Student: One residue stands out on this patch of ParE, the plasmid stabilization system protein from Myxococcia: a negatively charged glutamate, sitting on a strand among mostly basic and greasy neighbours. The binder facing it is a nanobody. Here are the two chains.
Target, ParE: MIHLELHPGAAQEVDAIIDWYEDQREGLGAEFLAQLRRDLQSITENPRTNPPWPGARTRALDVRRFIMERFPFVLPYVMREDLVVVLAIAHVRRRPGYWLERAKPPRRR
Starting nanobody: QVQLVESGGGLVQAGGSLRLSCAASGFTVSTYSMYWYRQAPGKEREWVAAIKKIFDTIEYADSVKGRFTISRDNAKNTVYLQMNSLKPEDTAVYYCYVYNSDHYWGQGTQVTVSA

Backbone model:
Amino acid sequence: MIHLELHPGAAQEVDAIIDWYEDQREGLGAEFLAQLRRDLQSITENPRTNPPWPGARTRALDVRRFIMERFPFVLPYVMREDLVVVLAIAHVRRRPGYWLERAKPPRRR
Amino acid sequence: QVQLVESGGGLVQAGGSLRLSCAASGFTVSTYSMYWYRQAPGKEREWVAAIKKIFDTIEYADSVKGRFTISRDNAKNTVYLQMNSLKPEDTAVYYCYVYNSDHYWGQGTQVTVSA
């Protein structure tokens, strides 16, 4: 079974995005969350089929990307054994790779 | 800072029960997903049970469904694995695991189920 976790920074981004969409229109944050849930499930079903994030450093860390449906976000993630870690819920207009330090393995243990 | 300490393992006859504990420090168990894994001699580590924060779900490996129950006690900052109807195939070292910006494992506790 493939498990999925959000990096704490990604979890904070989910909360902020939901709040922002609710400020725009009541219920839009719930629509975002429902779509995010479906997209996260899609990642867990086929985690190795999504394309790598372009760039030498992100390829060295084996970062992959999933483009969110309906909403302007990209989900960079890494996989380790049976765990997918989603590094960010990155708005397409935001600087690419601001989440990159979240992908680095811990210093020795 | 983050620490996980398992306890409650031991020797038990098939059909018996054990309750494992995972005492956590350096974070609050109610705000993170908590996992149990096990590793039998000569085998790869395998997932057993999870109490997940994301979408607030509890999940079990097929091999333990209906026999094992994961739970937590927030006041003690502790996660439990209640293991009933134990089988020799459940013999393994059991590990508690959390992802909290990094991957943290406990030291493990040995469970041995005799025929």
């Amino acid at each position: 079974m493939i498990h999925l976790e959000l990096h704490p920074g990604a979890a904070q981004e989910v909360d902020a995005i939901i709040d922002w969409y609710e400020d725009q229109r009541e219920g839009l944050g719930a629509e975002f969350l429902a779509q995010l849930r479906r997209d996260l499930q899609s990642i867990t079903e086929n985690p190795r089929t999504n394309p790598p994030w372009p760039g030498a450093r992100t390829r060295a860390l084996d970062v992959r990307r999933f483009i969110m449906e309906r909403f302007p976000f990209v989900l960079p993630y890494v996989m380790r054994e049976d765990l997918v870690v989603v590094l960010a819920i990155a708005h397409v207009r935001r600087r690419p790779g601001y989440w990159l330090e979240r992908a680095k393995p811990p210093r020795r243990r | 800072q983050v620490q996980l300490v398992e306890s409650g393992g031991g020797l038990v006859q098939a059909g018996g029960s054990l309750r494992l504990s995972c005492a956590a420090s350096g974070f609050t168990v109610s705000t993170y997903s908590m996992y149990w894994y096990r590793q039998a001699p000569g085998k790869e580590r395998e997932w057993v049970a999870a109490i997940k924060k994301i979408f607030d779900t509890i999940e079990y490996a097929d091999s333990v469904k209906g026999r094992f129950t994961i739970s937590r006690d927030n006041a003690k900052n502790t996660v439990y694995l209640q293991m009933n109807s134990l089988k020799p195939e459940d013999t393994a070292v059991y590990y508690c695991y959390v992802y909290n910006s990094d991957h943290y494992w406990g030291q493990g506790t040995q469970v041995t189920v005799s025929a």
What holds them together?

Tutor: Everything we discuss, structures and outcomes alike, is computed; no assay stands behind it. Residues are counted straight along each chain, not by an antibody scheme. The glutamate is the target's Glu5. In the starting model the binder's Ser33 and Tyr35, both in CDR1, hydrogen-bond to it. Nearby, Lys52 in CDR2 hydrogen-bonds to the target's His3, and framework Trp47 packs against Met1 and His3. Phe55 in CDR2 lies on the target's Arg37 and Leu40. From CDR3, Tyr97 meets Leu83, Tyr99 meets Glu5 and Val85, Ser101 meets Pro8, and His103 meets Arg80. This design is the first incumbent.

Student: Trial 1 is H103S, in CDR3. Would you be able to tell me whether it damages the interface between this binder and the target?

Tutor: Yes, binding is predicted to suffer badly, so the incumbent stays. His103 both packs against the target's Arg80 and hydrogen-bonds to it. With serine, the model no longer settles on a dependable placement. Serine is polar too, but small and without a ring, so lost contact area is a likely reason.

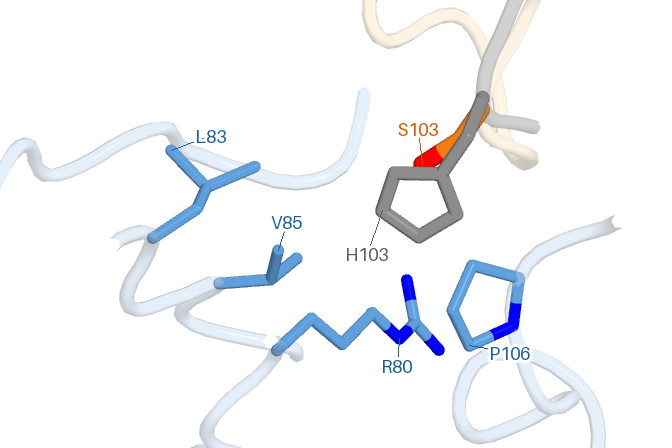
Close-up of H103S, with the old side chain in gray, the new one in orange and the target's Arg80, Leu83, Val85 and Pro106 in blue. The close-ups each come from a single predicted structure, whose polar contacts are dashed; the discussion ignores those that don't recur across predictions.

Student: Trial 2 alters CDR2 with I54S/F55K/E59V. Characterise the effect on binding to the target.

Tutor: Unfavourable: binding is predicted to fall sharply, and the incumbent is kept. Before the change, Ile54 packs on the target's Leu6, Phe55 on Arg37 and Leu40, and Glu59 on Met1. None of these contacts can be relied on afterwards. Lys55 would bring a positive charge towards Arg37, a plausible problem, but the trial can't separate the three changes.

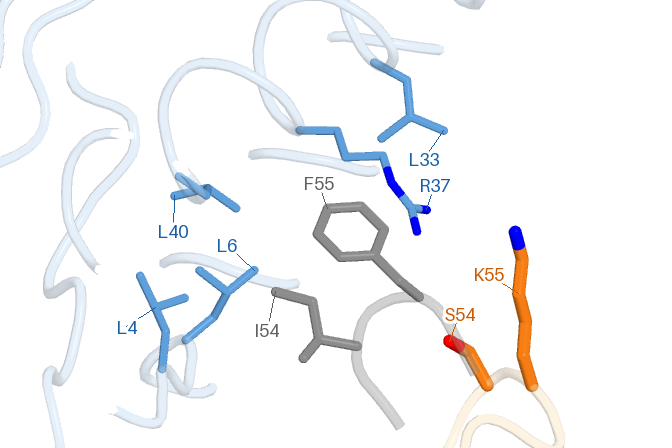
Close-up of F55K and I54S, laid onto the earlier design's pose, near the target's Leu4, Leu6, Leu33, Arg37 and Leu40.

Student: Trial 3 is E59I/Y97M/S101I, one change in CDR2 and two in CDR3. Had the designers chosen it, would the binder have held onto the target more firmly?

Tutor: No, far less firmly, by the prediction; the incumbent stands. Glu59 touches the target's Met1, Tyr97 touches Leu83 and Ser101 touches Pro8, and the new model places none of the replacements with confidence. Isoleucine is much bulkier than serine, which may crowd Pro8, though the blame could lie with any of the three.

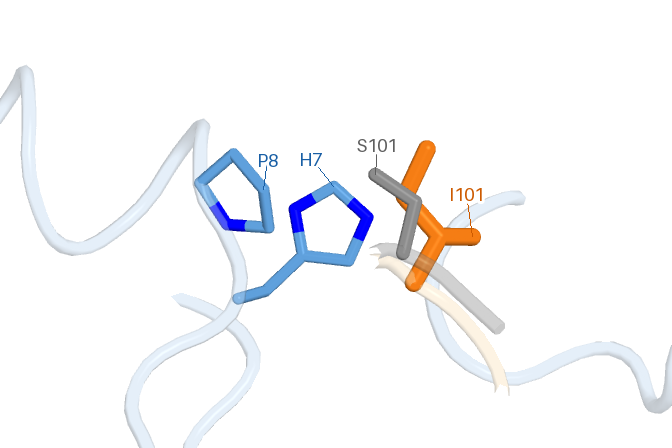
Close-up of S101I, laid onto the earlier design's pose, beside the target's His7 and Pro8.

Student: Trial 4 takes one of those positions alone: Y97I. Does it damage the interface?

Tutor: Yes, binding is expected to suffer heavily, and the incumbent remains. Tyr97 packs against the target's Leu83. Isoleucine is greasy enough for a leucine, yet the predicted complex loses its definition. The likely loss is the broad aromatic ring, which isoleucine can't replace.

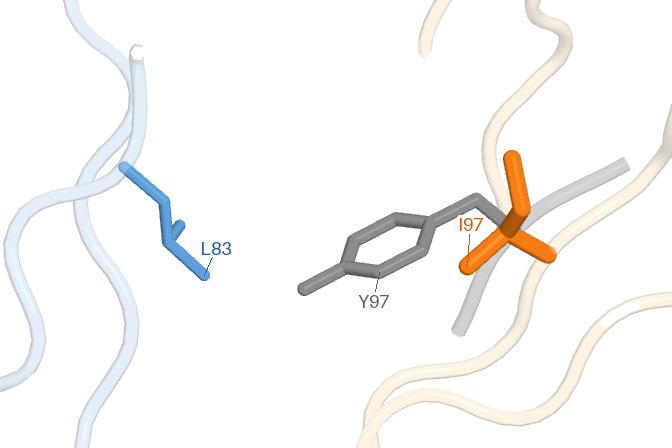
Close-up of Y97I beside the target's Leu83.

Student: Trial 5 returns to the CDR3 histidine with H103V. How would you characterise its effect?

Tutor: Unfavourable, and strongly so in the modelling; the incumbent is unchanged. His103 offers the target's Arg80 both packing and a hydrogen bond. Valine's side chain can't hydrogen-bond and has no ring, and the pose becomes unreliable. Serine kept some polarity and fared badly too, so polarity alone doesn't seem to be enough here.

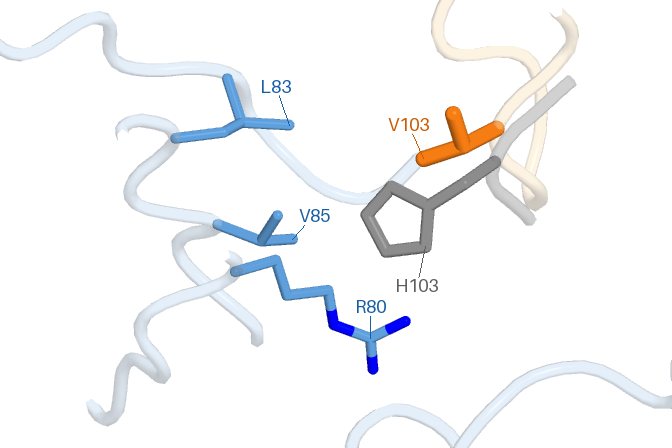
Close-up of H103V near the target's Arg80, Leu83 and Val85.

Student: Trial 6 is S101A, again in CDR3. Would the binder have held on more firmly with it?

Tutor: Yes, far more firmly, according to the prediction, so S101A is carried forward in a new incumbent. Ala101 still packs on the target's Pro8, just as Ser101 did. Losing a polar hydroxyl beside an apolar proline may help, but an unchanged contact doesn't account for so large a gain. Elsewhere in the new model, Tyr99 also reaches His7, while His103 keeps its packing on Arg80 without the hydrogen bond.

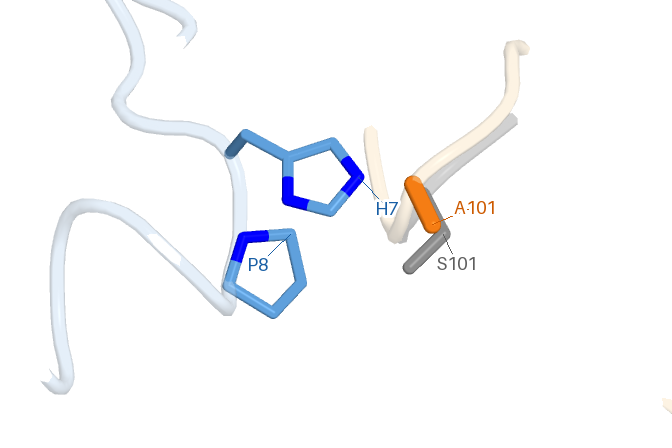
Close-up of S101A beside the target's His7 and Pro8.

Student: Trial 7 puts F55L into that incumbent's CDR2. Is the interface damaged?

Tutor: Yes, binding is predicted to drop steeply, and the S101A design stays. Phe55 covers the target's Arg37 and Leu40. Leucine is also greasy, but it is smaller and has no aromatic face to offer the arginine, a likely reason the model loses its grip on the pose.

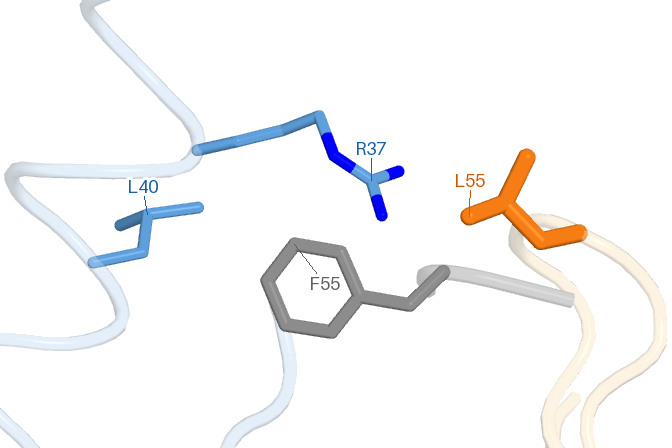
Close-up of F55L, laid onto the earlier design's pose, with the target's Arg37 and Leu40.

Student: Trial 8 is S33D/E59D/Y99W, touching all three CDRs. Characterise its effect.

Tutor: Unfavourable, by a wide margin in the prediction; the incumbent holds. Ser33 hydrogen-bonds to the target's Glu5, Glu59 packs on Met1, and Tyr99 packs on Glu5, His7 and Val85. No clear arrangement replaces these. Asp33 would set a negative charge against Glu5, which probably repels, but its share of the loss can't be isolated.

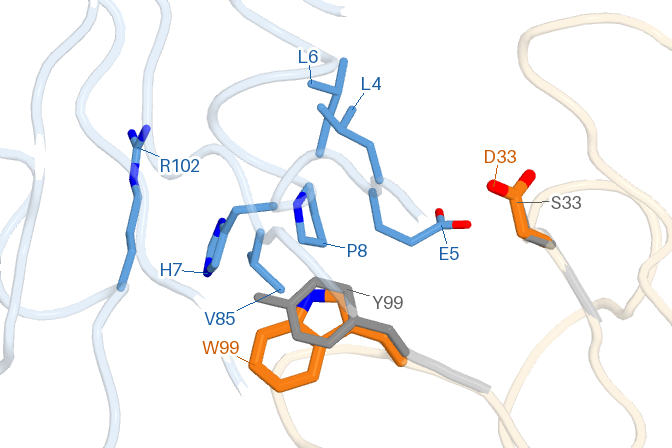
Close-up of Y99W and S33D, laid onto the earlier design's pose, near the target's Leu4, Glu5, Leu6, His7, Pro8, Val85 and Arg102.

Student: Trial 9 is Y35N/K52H/F55W, in CDR1 and CDR2. Does the binder hold more firmly?

Tutor: No, much less firmly, as modelled, and the incumbent stays. Tyr35 packs on the target's His3 and Glu5 and hydrogen-bonds to Glu5; Lys52 hydrogen-bonds to His3; Phe55 covers Arg37 and Leu40. All of that becomes uncertain. Asparagine is polar but lacks tyrosine's ring, so lost packing may contribute, though no single change can be blamed.

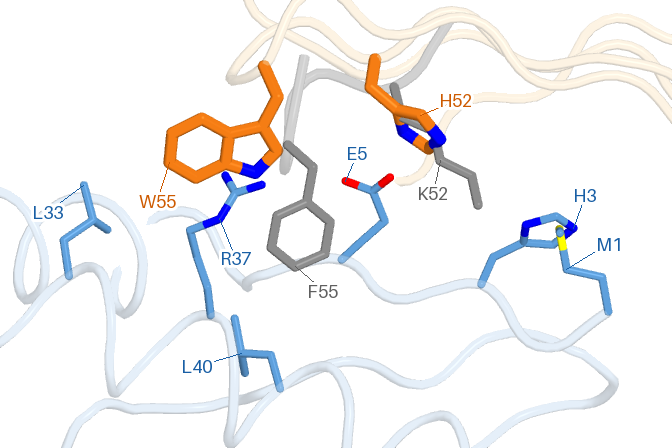
Close-up of F55W and K52H, laid onto the earlier design's pose, near the target's Met1, His3, Glu5, Leu33, Arg37 and Leu40.

Student: Trial 10 is S33V alone, in CDR1. Would it damage the interface?

Tutor: Yes, severely, if the prediction is right; the incumbent is kept. Ser33 hydrogen-bonds to the target's Glu5. Valine is similar in size, but its side chain is apolar, so it probably leaves the glutamate's charge without a partner. The model finds no trustworthy pose.

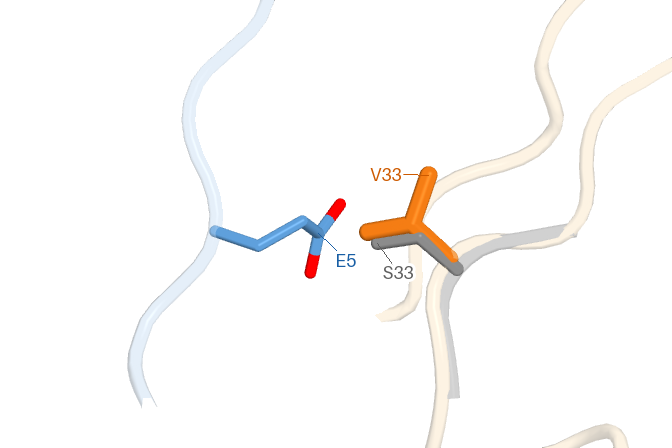
Close-up of S33V, laid onto the earlier design's pose, beside the target's Glu5.

Student: Trial 11 is T57K, in CDR2. What is its effect on binding?

Tutor: Neutral: predicted binding is about the same, so the change isn't adopted. Thr57 has no lasting contact with the target, and neither does Lys57. A side chain that meets nothing has little to gain or lose, which fits the result.

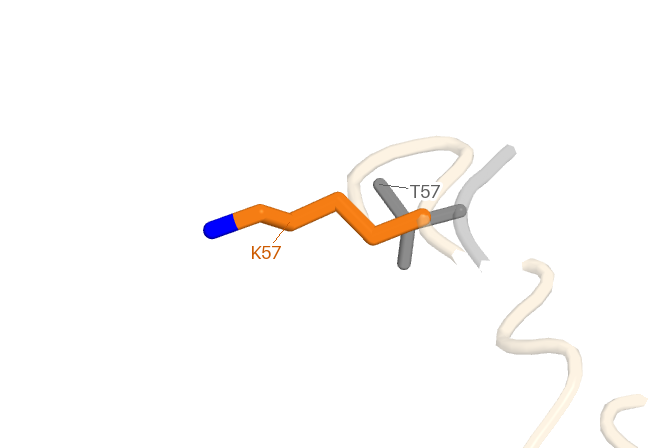
Close-up of T57K, with no target residue close enough to be drawn.

Student: Trial 12 combines E59M/Y99R/H103Y, one change in CDR2 and two in CDR3. Is the grip firmer?

Tutor: No, far weaker in the prediction, and the incumbent remains. The contacts at stake are Glu59 with the target's Met1, Tyr99 with Glu5, His7 and Val85, and His103 with Arg80. None survives in a dependable form. Arg99 might be drawn to Glu5 by charge, but it gives up tyrosine's ring; the trial doesn't show which change matters most.

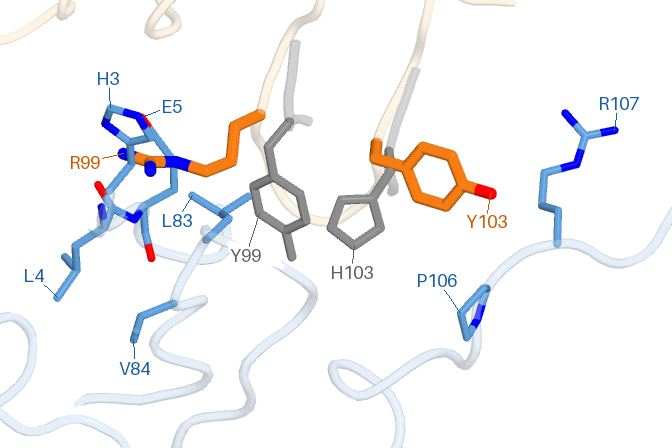
Close-up of Y99R and H103Y, laid onto the earlier design's pose, near the target's His3, Leu4, Glu5, Leu83, Val84, Pro106 and Arg107.

Student: Trial 13 is F55Y, which only adds a hydroxyl to the ring. Does that damage the interface?

Tutor: Yes, and the predicted loss is large; the incumbent stays. Phe55 packs on the target's Arg37 and Leu40, and tyrosine keeps the ring. The added polar group may be unwelcome beside the leucine. With F55L also failing, the position seems to need a side chain both aromatic and apolar.

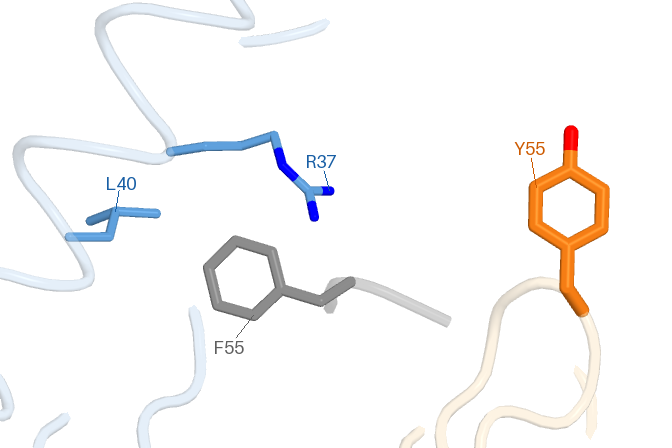
Close-up of F55Y, laid onto the earlier design's pose, with the target's Arg37 and Leu40.

Student: Trial 14 is Y97A/Y99I/H103F, all in CDR3. Characterise its effect.

Tutor: Unfavourable: binding is predicted to collapse, and the incumbent is unchanged. Tyr97 meets the target's Leu83, Tyr99 meets Glu5, His7 and Val85, and His103 meets Arg80. Two tyrosine rings disappear together, a likely cause of lost packing. How much H103F adds can't be told.

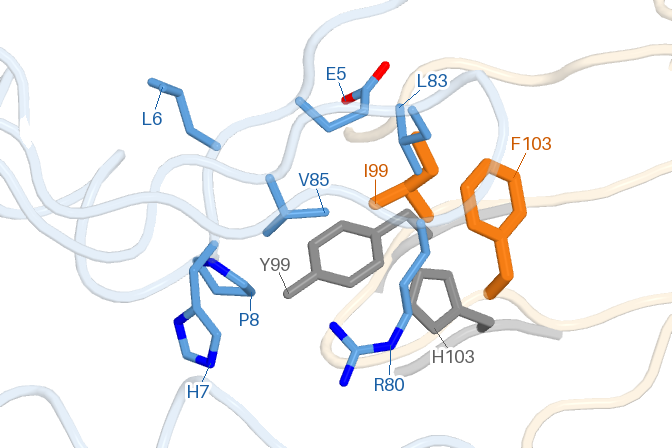
Close-up of Y99I and H103F, laid onto the earlier design's pose, near the target's Glu5, Leu6, His7, Pro8, Arg80, Leu83 and Val85.

Student: Trial 15 is T31S/I54L/T57K, in CDR1 and CDR2. Would the binder hold more firmly?

Tutor: Yes, plainly more firmly, by the prediction, so all three changes join S101A in a new incumbent. The contacts don't explain why. Residue 31 has no steady contact before or after. Ile54 packs on the target's Leu6, whereas Leu54 only grazes Leu4, Leu6 and Leu40. Lys57 now sits near Arg37, where like charges should repel. T57K alone was neutral, so the gain may come from the other changes or from the combination.

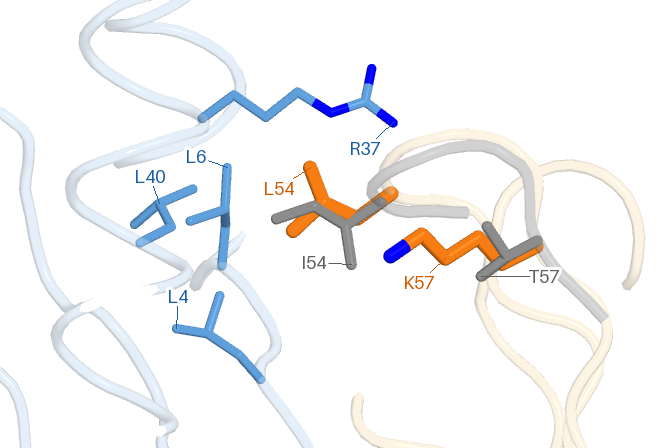
Close-up of I54L and T57K near the target's Leu4, Leu6, Arg37 and Leu40.

Student: Trial 16 gives that incumbent S33R/Y35Q/Y99L, in CDR1 and CDR3. Is the interface damaged?

Tutor: Yes, binding is expected to be much weaker, and the incumbent stands. Ser33 and Tyr35 both hydrogen-bond to the target's Glu5, and Tyr99 packs on it as well as on His7 and Val85. Arg33 has the opposite charge to Glu5, yet the pose still dissolves. Losing two aromatic rings may outweigh that attraction, but the changes aren't separated.

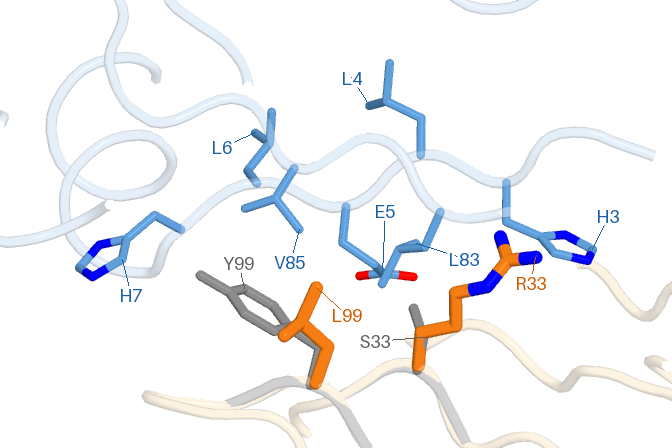
Close-up of Y99L and S33R, laid onto the earlier design's pose, near the target's His3, Leu4, Glu5, Leu6, His7, Leu83 and Val85.

Student: Trial 17 is F55E/K57Q/H103Y, in CDR2 and CDR3. What is the effect?

Tutor: Unfavourable, with a large predicted loss; the incumbent is retained. K57Q removes the like charge near the target's Arg37, and Glu55 could even attract that arginine. But Glu55 also puts a charge where Phe55 covered greasy Leu40, a likely cost. His103's packing on Arg80 becomes uncertain too, so the blame stays shared.

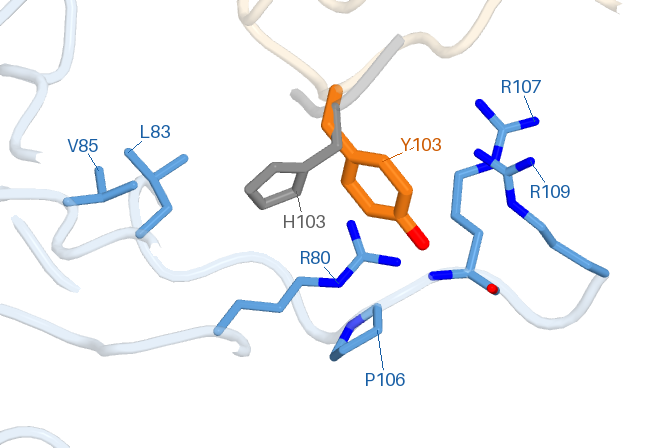
Close-up of H103Y, laid onto the earlier design's pose, near the target's Arg80, Leu83, Val85, Pro106, Arg107 and Arg109.

Student: Trial 18 is F55L/A101S/D102M, in CDR2 and CDR3. Does it tighten the grip?

Tutor: No, it loosens it greatly in the modelling, and the incumbent is kept. Phe55 packs on the target's Arg37 and Leu40, and Ala101 on Pro8; Asp102 has no steady contact. F55L was harmful alone in an earlier incumbent, so losing the ring probably matters here as well. What the other two changes do remains open.

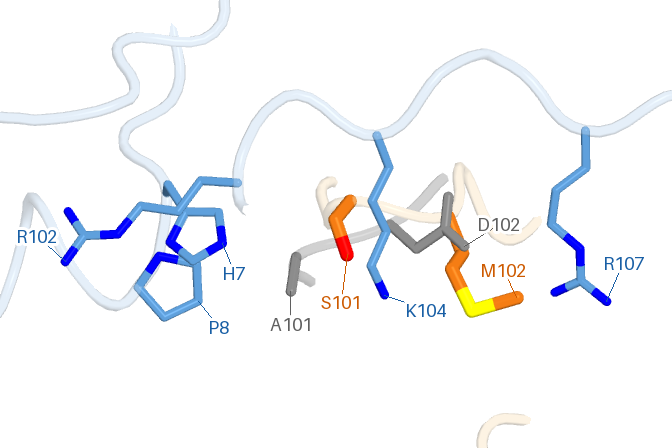
Close-up of A101S and D102M, laid onto the earlier design's pose, near the target's His7, Pro8, Arg102, Lys104 and Arg107.

Student: So which design finishes as the best?

Tutor: The incumbent from trial 15, which is the start plus T31S/I54L/T57K/S101A. It is predicted to bind far better than the start, though its modelled interface earns only moderate confidence.
Final nanobody: QVQLVESGGGLVQAGGSLRLSCAASGFTVSSYSMYWYRQAPGKEREWVAAIKKLFDKIEYADSVKGRFTISRDNAKNTVYLQMNSLKPEDTAVYYCYVYNADHYWGQGTQVTVSA

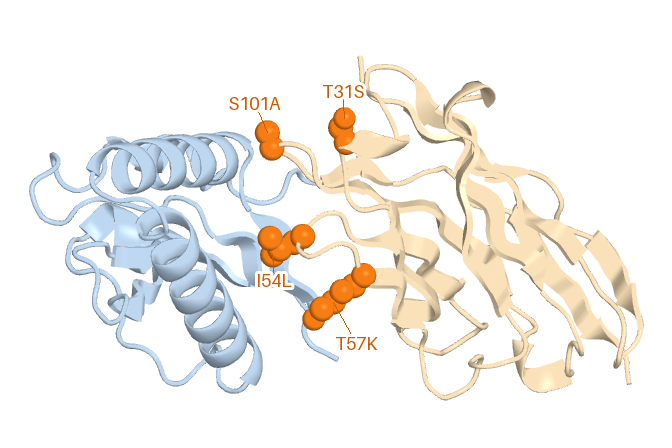
The whole final complex, with the target in pale blue, the binder in pale orange and the side chains that differ from the start as orange spheres.

Student: What does this target want from a binder, then?

Tutor: The predictions favor a small hydroxyl side chain at 33, facing the target's Glu5: valine alone fails there, and aspartate and arginine fail in company. They favor phenylalanine at 55, over Arg37 and Leu40; leucine and tyrosine each fail alone, so avoid losing the ring or adding polarity. Keep tyrosine at 97 against Leu83, since isoleucine alone fails, and histidine at 103 against Arg80, since serine and valine each fail alone. Tyrosine and phenylalanine at 103 were tried only in combinations, which also failed.

At 101, beside Pro8, small and apolar alanine is favored; isoleucine failed only alongside other changes. Tyr35, Lys52, Glu59 and Tyr99 are best left alone, but more tentatively, because their replacements were never tested singly. Position 57 tolerates lysine, and leucine at 54 is acceptable within the winning combination. Above all, the predictions advise against disturbing several contact residues at once: it risks the whole interface and hides which change did the harm.